Q: The target is the molybdopterin synthase sulfur carrier subunit from Actinomyces.

Target sequence: MSPTPPISIEVHYFAAAAEAAGRPQERLEVASGTTLAGLREALAGRGLEMATVVGVSTFLVNSLSTPSDSLTPLEEGDRVDVLPPFAGG

Starting nanobody, numbered sequentially: QVQLQESGGGLVQAGGSLRLSCAASGSIGHILTMGWYRQAPGKLRELVAAIFSDGDTIYADSVKGRFTISRDNAKNTVYLQMNSLKAEDTAVYYCNAVIEDRGVLAVYWGQGTQVTVSS

Folding the sequences together gives this model.
């Protein structure tokens, strides 16, 4: 059986992440059940710059620092912030 | 639905070589990236190598110069040539594909293949 309909999330990019993404934010549709770890991997798949920056970034989900290995699925309307290392700017 | 099937893992002596293969099948949309990740016990899954739709590649620093990723577009298959293997390369290796279909972004994973490097 096919999975449930996709969910829509907002992704906000800061500093080097915004440069890699080419935008400060976007609305993104992802498969239902996608975790933060899964989103990180999907973003990395967009290209070399994204893969590099995402690999060194920390993430907030709804303004809460969230471990990169979190298994909690993202939900419709969630906000994810991508925060690269400050010193690397 | 997309399925990824890995092959080529196994036991090998340090300094040896293995070649991993991963074939994508099913209702394949637009593949943005195919690649390889690995996970050793007690560690997070980490990127090893990826090949993007434009042909660009990326490698983890720990494998640069030793591993080579390549793709056969006609077969929707990605390969990882692993040379000069070290004990630190021991892990379960997972094939990965990032696919976009009608604006929806999804990640697919294979079941994993064990690579064990012994002295």
């Amino acid at each position: 059986m096919s999975p449930t309909p996709p969910i829509s999330i907002e992704v906000h990019y800061f500093a080097a992440a915004a440069e890699a993404a080419g935008r400060p934010q976007e609305r993104l549709e992802v498969a239902s059940g996608t975790t933060l770890a899964g989103l990180r991997e999907a973003l990395a798949g967009r290209g070399l710059e994204m893969a590099t920056v995402v690999g060194v970034s920390t993430f907030l989900v709804n303004s809460l620092s969230t471990p990169s290995d979190s298994l909690t699925p993202l939900e419709e309307g969630d906000r994810v912030d991508v925060l690269p290392p400050f010193a690397g700017g | 639905q997309v399925q990824l099937q890995e092959s080529g893992g196994g036991l090998v002596q340090a300094g040896g070589s293995l070649r991993l293969s991963c074939a994508a099948s099913g209702s394949i949309g637009h593949i943005l990236t195919m690649g390889w990740y690995r996970q050793a016990p007690g560690k997070l899954r980490e990127l090893v190598a990826a090949i993007f739709s434009d042909g660009d590649t990326i490698y983890a620093d720990s494998v640069k110069g030793r591993f080579t990723i390549s793709r056969d577009n006609a077969k929707n298959t990605v390969y990882l040539q692993m040379n000069s293997l070290k004990a630190e390369d021991t892990a379960v290796y997972y094939c990965n594909a990032v696919i976009e279909d009608r604006g929806v972004l999804a990640v697919y994973w294979g079941q994993g293949t064990q690579v064990t490097v012994s002295s």

A: Every structure and outcome here is a computed prediction, untested by experiment.

Q: The first mutant combines L32Y in CDR1 with V98W in CDR3. Leu32 grazes the target's Gly45, while Val98 rests on Ala42 and Gly45. What happens?

A: The modelled interface deteriorates sharply, and no reliable pose emerges. Tryptophan may be too bulky to lie against these small helix residues, though the tyrosine could also be responsible.

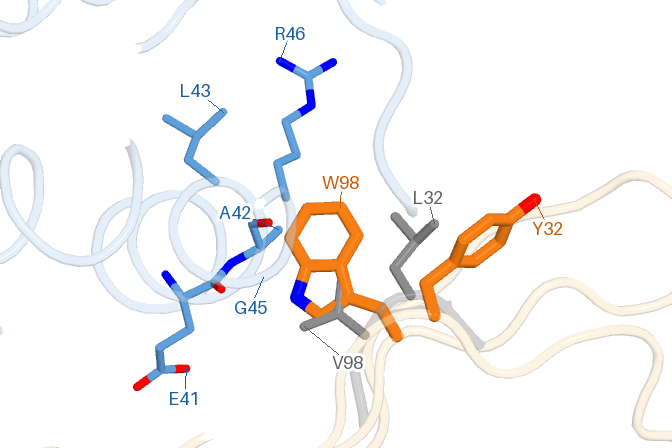
V98W and L32Y are overlaid on the parent's pose near target Ala42, Gly45 and Arg46, with old side chains gray, new ones orange and target residues blue. In every panel, a dashed line is a polar contact in that particular model; the text follows the consensus of the predictions, so the two can differ.

Q: What about V104I and V107L in CDR3? Val104 touches the target's Pro6, Glu29 and Val30, and Val107 touches Ala42.

A: The pair is predicted to be tolerated, ranking about level, and the parent sequence stays. Ile104 keeps the same partners, Leu107 shifts to target Gly38, and the binder's Leu105 loses target Leu28. Slightly larger aliphatic groups apparently fit without adding much.

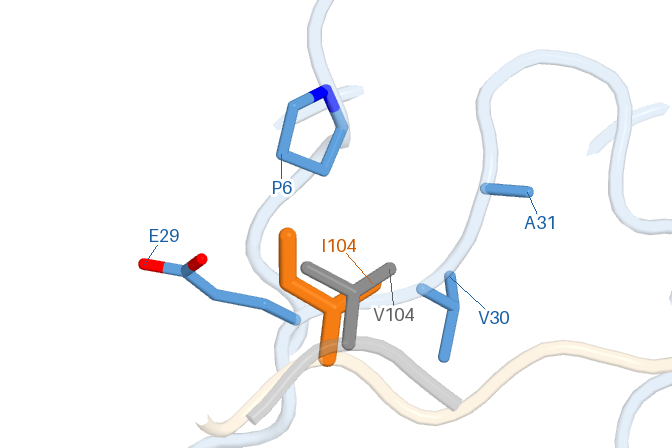
V104I is shown with target Pro6, Glu29, Val30 and Ala31.

Q: And L32N with V104G, replacing the leucine near target Gly45 and the valine on Pro6, Glu29 and Val30?

A: This ranks far worse, with no dependable placement. Glycine removes the side chain and may loosen CDR3 beside the target's strand, but its effect is not isolated.

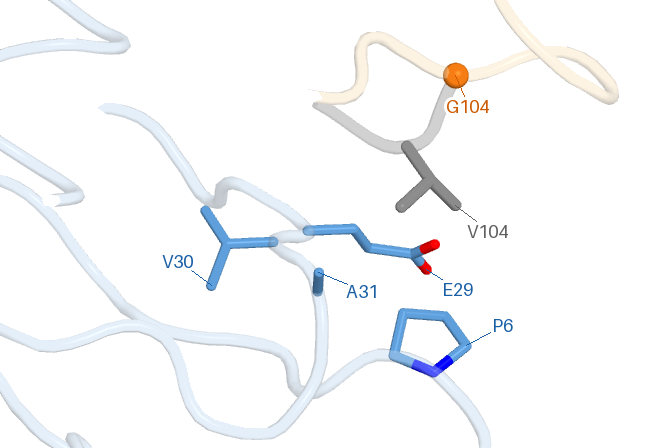
V104G is overlaid on the parent's pose beside target Pro6, Glu29 and Val30.

Q: Next come L105Y and V107A. Both old residues touch target Ala42. Leu105 also contacts Leu28 and makes backbone hydrogen bonds with Glu29 and Ala31.

A: They are predicted to be very damaging, leaving the pose uncertain. Enlarging one side chain while shrinking the other might upset how CDR3 sits between the target's strand and helix.

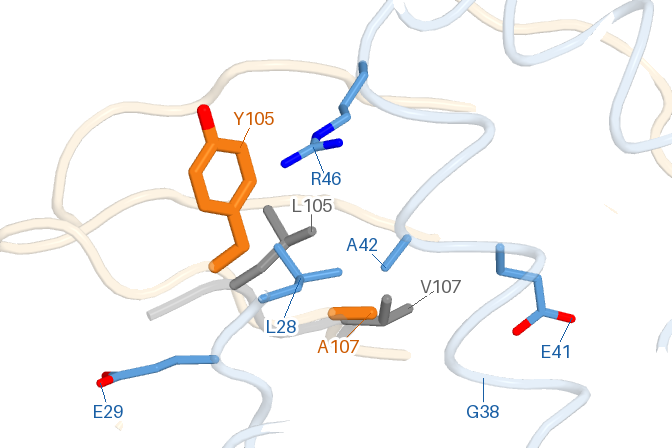
L105Y and V107A are overlaid on the parent's pose near target Leu28, Glu29 and Ala42.

Q: How does L32Y fare with I58N? Leu32 brushes target Gly45, and Ile58 in CDR2 leans on target Leu48.

A: The mutant ranks much worse and has no convincing pose. Asparagine is a poor chemical match for leucine, although Tyr32, shared with the first mutant, is also a suspect.

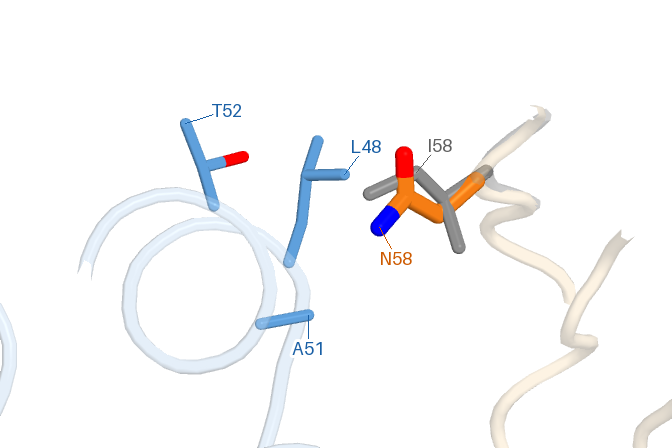
I58N is overlaid on the parent's pose near target Leu48, Ala51 and Thr52.

Q: Consider F52H and L105S. Phe52 in CDR2 covers the target from Gly45 to Leu48, while Leu105 touches Leu28 and Ala42 and pairs with the strand's backbone.

A: The modelled interaction gets much weaker, and the binder cannot be placed with confidence. Both edits make hydrophobic contact residues more polar, which plausibly costs packing.

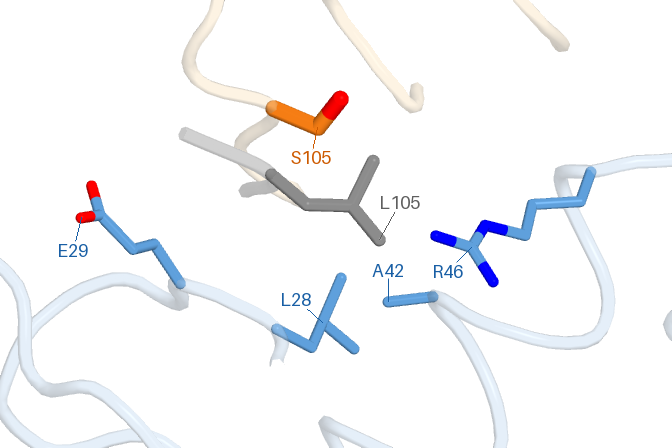
L105S is overlaid on the parent's pose near target Leu28, Glu29 and Ala42.

Q: What if that same phenylalanine and leucine change through F52P and L105I?

A: The mutant ranks far worse, again without a trustworthy pose. Proline lacks the broad ring and constrains the backbone, while isoleucine branches closer to the main chain. Either could spoil the fit.

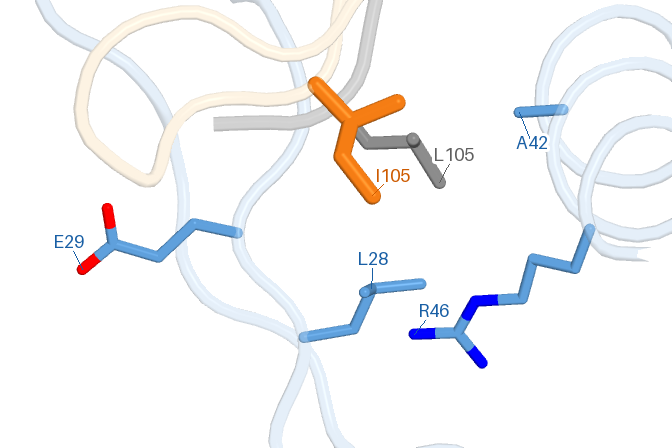
L105I is overlaid on the parent's pose near target Leu28, Ala42 and Arg46.

Q: And F52L with L105M, at those same contacts?

A: This pair is expected to reduce affinity greatly, and no settled pose appears. Both replacements are hydrophobic, so shape seems to matter at one or both sites.

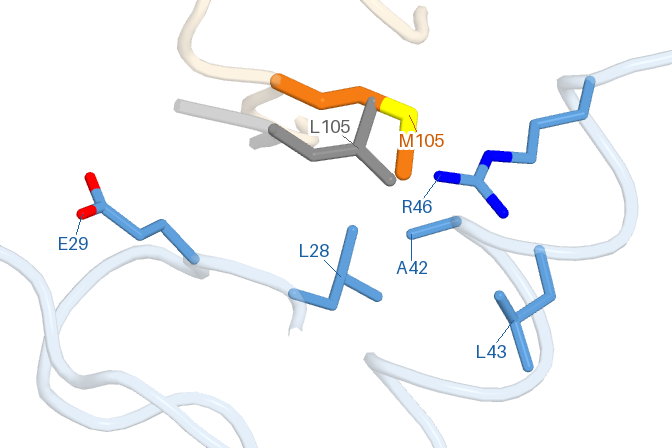
L105M is overlaid on the parent's pose near target Leu28, Ala42 and Leu43.

Q: Now take T33S in CDR1 and G103R in CDR3. Thr33 sits on target Gly45 and hydrogen-bonds to its backbone, and Gly103 only skims Glu29.

A: The modelled interface improves, and this becomes the parent sequence. Ser33 keeps both interactions, Arg103 only grazes Glu29, and the binder's Asp56 now reaches target Leu48. Serine may fit more easily against the helix, but the contacts do not clearly explain the gain.

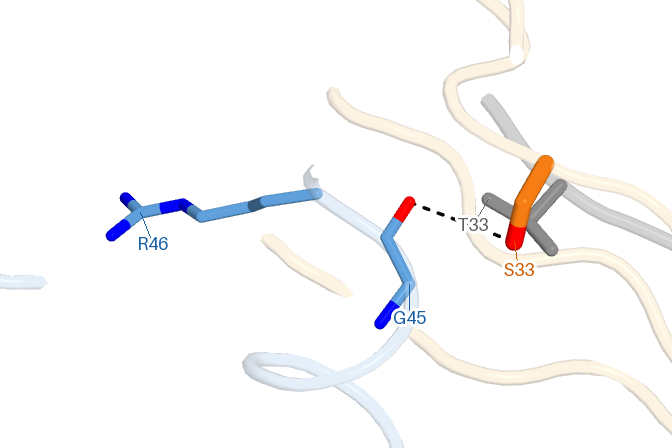
T33S is shown with target Gly45 and Arg46.

Q: What do L32N and I58L do? In this parent sequence, Leu32 lies against target Arg46 and Ile58 against Leu48.

A: They are predicted to be advantageous, and both are carried forward. Asn32 lightly touches Gly45 and Arg46, and Leu58 keeps Leu48. The binder's Glu100 gains a salt bridge to target Arg46, despite nearing the like-charged Glu26, and Arg103 gains a backbone hydrogen bond to Glu29.

A smaller, polar residue 32 may give Arg46 room to meet Glu100. The result also suggests that Gly104 was the larger problem when Asn32 appeared earlier, though the background differs.

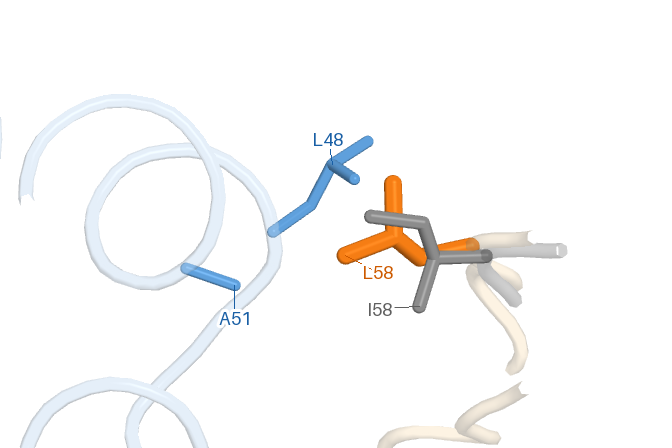
I58L is shown with target Leu48 and Ala51.

Q: Then S33Y and L58V? Ser33 hydrogen-bonds to the backbone of target Gly45, and Leu58 rests on Leu48.

A: The modelled interaction gets far weaker. Tyr33 touches Gly45 without the hydrogen bond, and Val58 scarcely reaches Leu48. The binder's Tyr37, Leu44 and Leu105 lose target Glu41, Asp69 and Arg46, respectively. Extra bulk at 33 and shorter reach at 58 may together shift the binder.

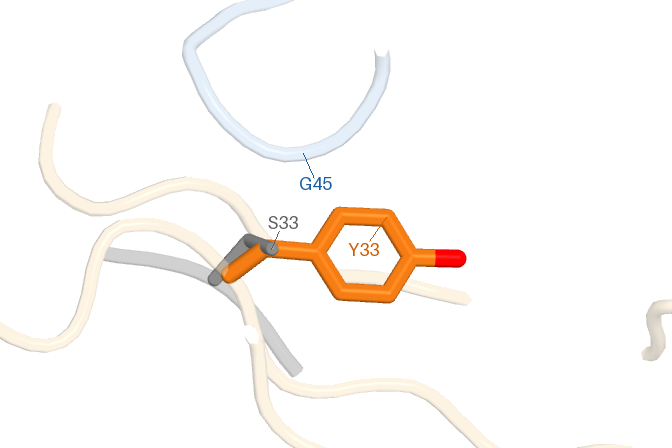
S33Y is shown with target Gly45.

Q: How about L58E and V98I, changing the leucine on target Leu48 and the valine on Ala42 and Gly45?

A: The mutant ranks far worse. Both new residues keep those partners and the binder's Asn32 settles on target Arg46, but Tyr37, Leu44 and Leu105 lose the same contacts as in the previous mutant. A charge against Leu48 may be costly, or isoleucine may crowd the helix.

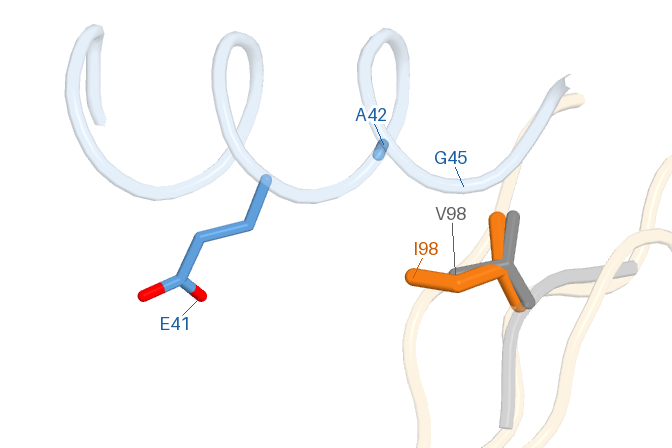
V98I is shown with target Glu41, Ala42 and Gly45.

Q: Next are F52L and R103K. Phe52 covers target Gly45, Gly47 and Leu48. Arg103, near the like-charged Arg27, now has both a salt bridge and a backbone hydrogen bond with Glu29.

A: The predicted damage is severe, with no reliable pose. Lysine retains the positive charge, so suspicion falls more on losing the flat ring, which suits a surface exposed by glycines. Arginine's shape could still matter.

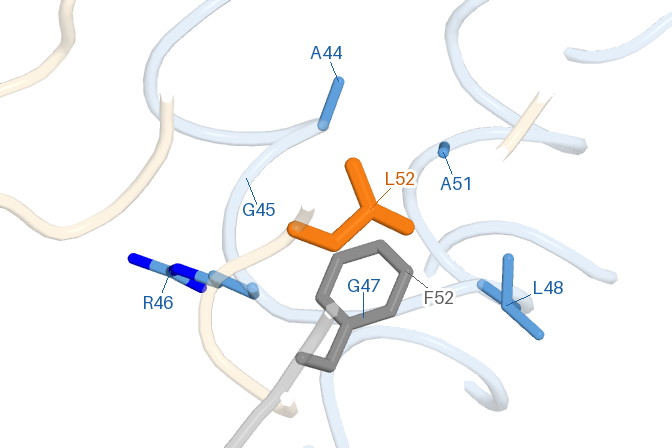
F52L is shown with target Gly45, Gly47, Leu48 and their neighbors.

Q: What of N32H and S33T? Asn32 brushes target Gly45 and Arg46, and Ser33 bonds to the Gly45 backbone.

A: The modelled interface deteriorates greatly. His32 lies on Arg46 and Thr33 keeps the hydrogen bond, yet the binder's Tyr37 and Trp109 lose target Glu41, and Leu44 loses Asp69. Added bulk in CDR1 may tilt the framework away.

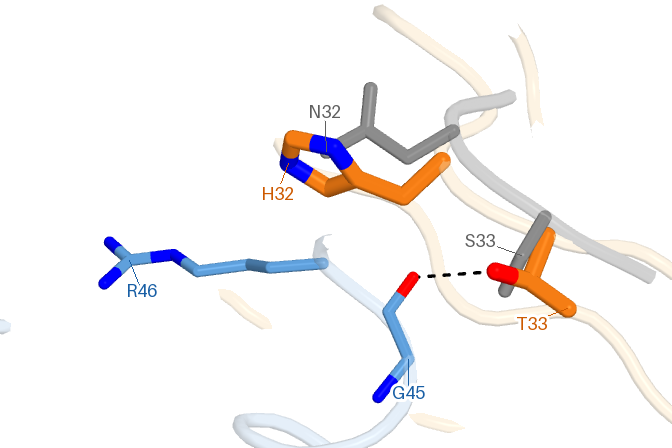
S33T and N32H are shown with target Gly45 and Arg46.

Q: And F52L with R103Y, replacing the ring over the target's glycines and the arginine paired with Glu29?

A: It ranks far worse, and its placement is uncertain. Tyrosine cannot form the salt bridge. Every mutant lacking Phe52 has also lacked a credible pose, which implicates the ring, although it never changes alone.

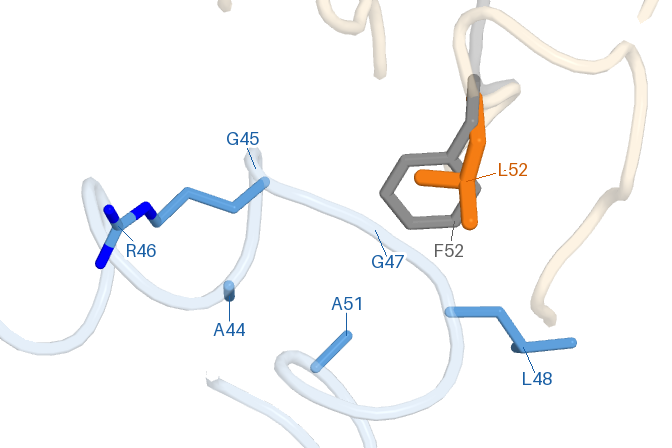
F52L is overlaid on the parent's pose near target Gly45, Gly47 and Leu48.

Q: What happens with E100K and L105Y in CDR3? Glu100 forms a salt bridge with target Arg46 and sits near Glu26. Leu105 contacts Ala42, Leu43 and Arg46, and bonds to the Glu29 backbone.

A: The pair is expected to reduce affinity, so the parent sequence stays. Lys100 finds no steady partner. Tyr105 touches Leu28, Ala42 and Arg46, with backbone bonds to Glu29 and Ala31.

The binder gains a hydrogen bond from Tyr37 to target Glu41, and contacts from Phe52 to Ala51 and Val104 to Pro6. It loses Ser33's hydrogen bond, Leu44's contact with Asp69 and the salt bridge from its Arg45 to Glu41. Tyrosine can evidently be accommodated here, but the charge reversal and shifted fit probably outweigh the gains.

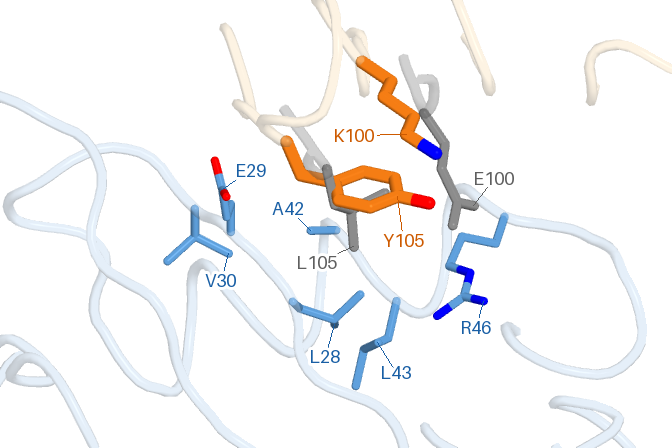
L105Y and E100K are shown with target Leu28, Glu29, Ala42 and Arg46.

Q: And N32D with V107T? Asn32 grazes target Gly45 and Arg46, and Val107 rests on Ala42.

A: The modelled interaction gets stronger, and both edits are kept. Asp32 lies against Arg46, while Thr107 only brushes Ala42. A negative charge near that arginine plausibly helps, though Asp32 shows no salt bridge and neither edit is isolated.

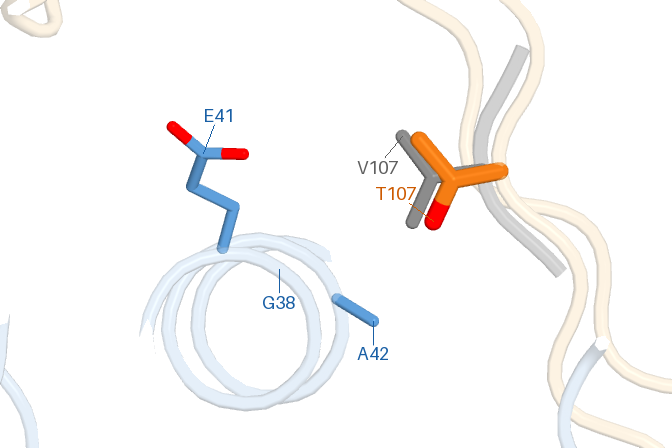
V107T is shown with target Gly38, Glu41 and Ala42.

Q: Which design ranks best overall?

A: That last mutant, carrying L32D, T33S, I58L, G103R and V107T relative to the start. It ranks far better than the starting nanobody, with a confidently predicted interface.

Final sequence: QVQLQESGGGLVQAGGSLRLSCAASGSIGHIDSMGWYRQAPGKLRELVAAIFSDGDTLYADSVKGRFTISRDNAKNTVYLQMNSLKAEDTAVYYCNAVIEDRRVLATYWGQGTQVTVSS

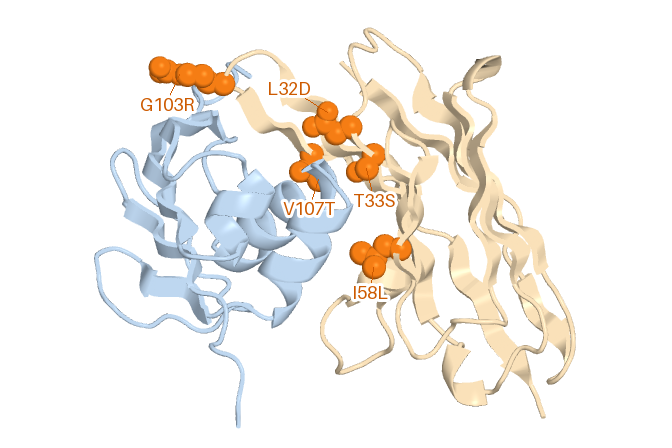
The final complex shows the target in pale blue, the binder in pale orange and side chains that differ from the start as orange spheres.

Q: What does this target want from a binder?

A: The predictions favor close packing on the target's helix and loop from Glu41 to Leu48. On the binder, that means an aromatic Phe52 over the glycines, a small Ser33 bonded to the Gly45 backbone, a compact Val98 on Ala42 and Gly45, and a hydrophobic Leu58 on Leu48.

They also favor a CDR3 that follows the target's strand, with Arg103 and Leu105 making backbone bonds to Glu29, an aliphatic residue at 104, and Leu105's side chain against the helix. Acidic Asp32 and Glu100 suit target Arg46. In the framework, Tyr37, Arg45 and Trp109 meet target Glu41, and Leu44 meets Asp69.

The changes to avoid appear to be loss of the ring at 52, bulk at 32, 33 or 98, a short or polar side chain at 58, a positive charge at 100, glycine at 104 and replacement of Leu105. Since all edits come in pairs, each single-position preference remains an inference.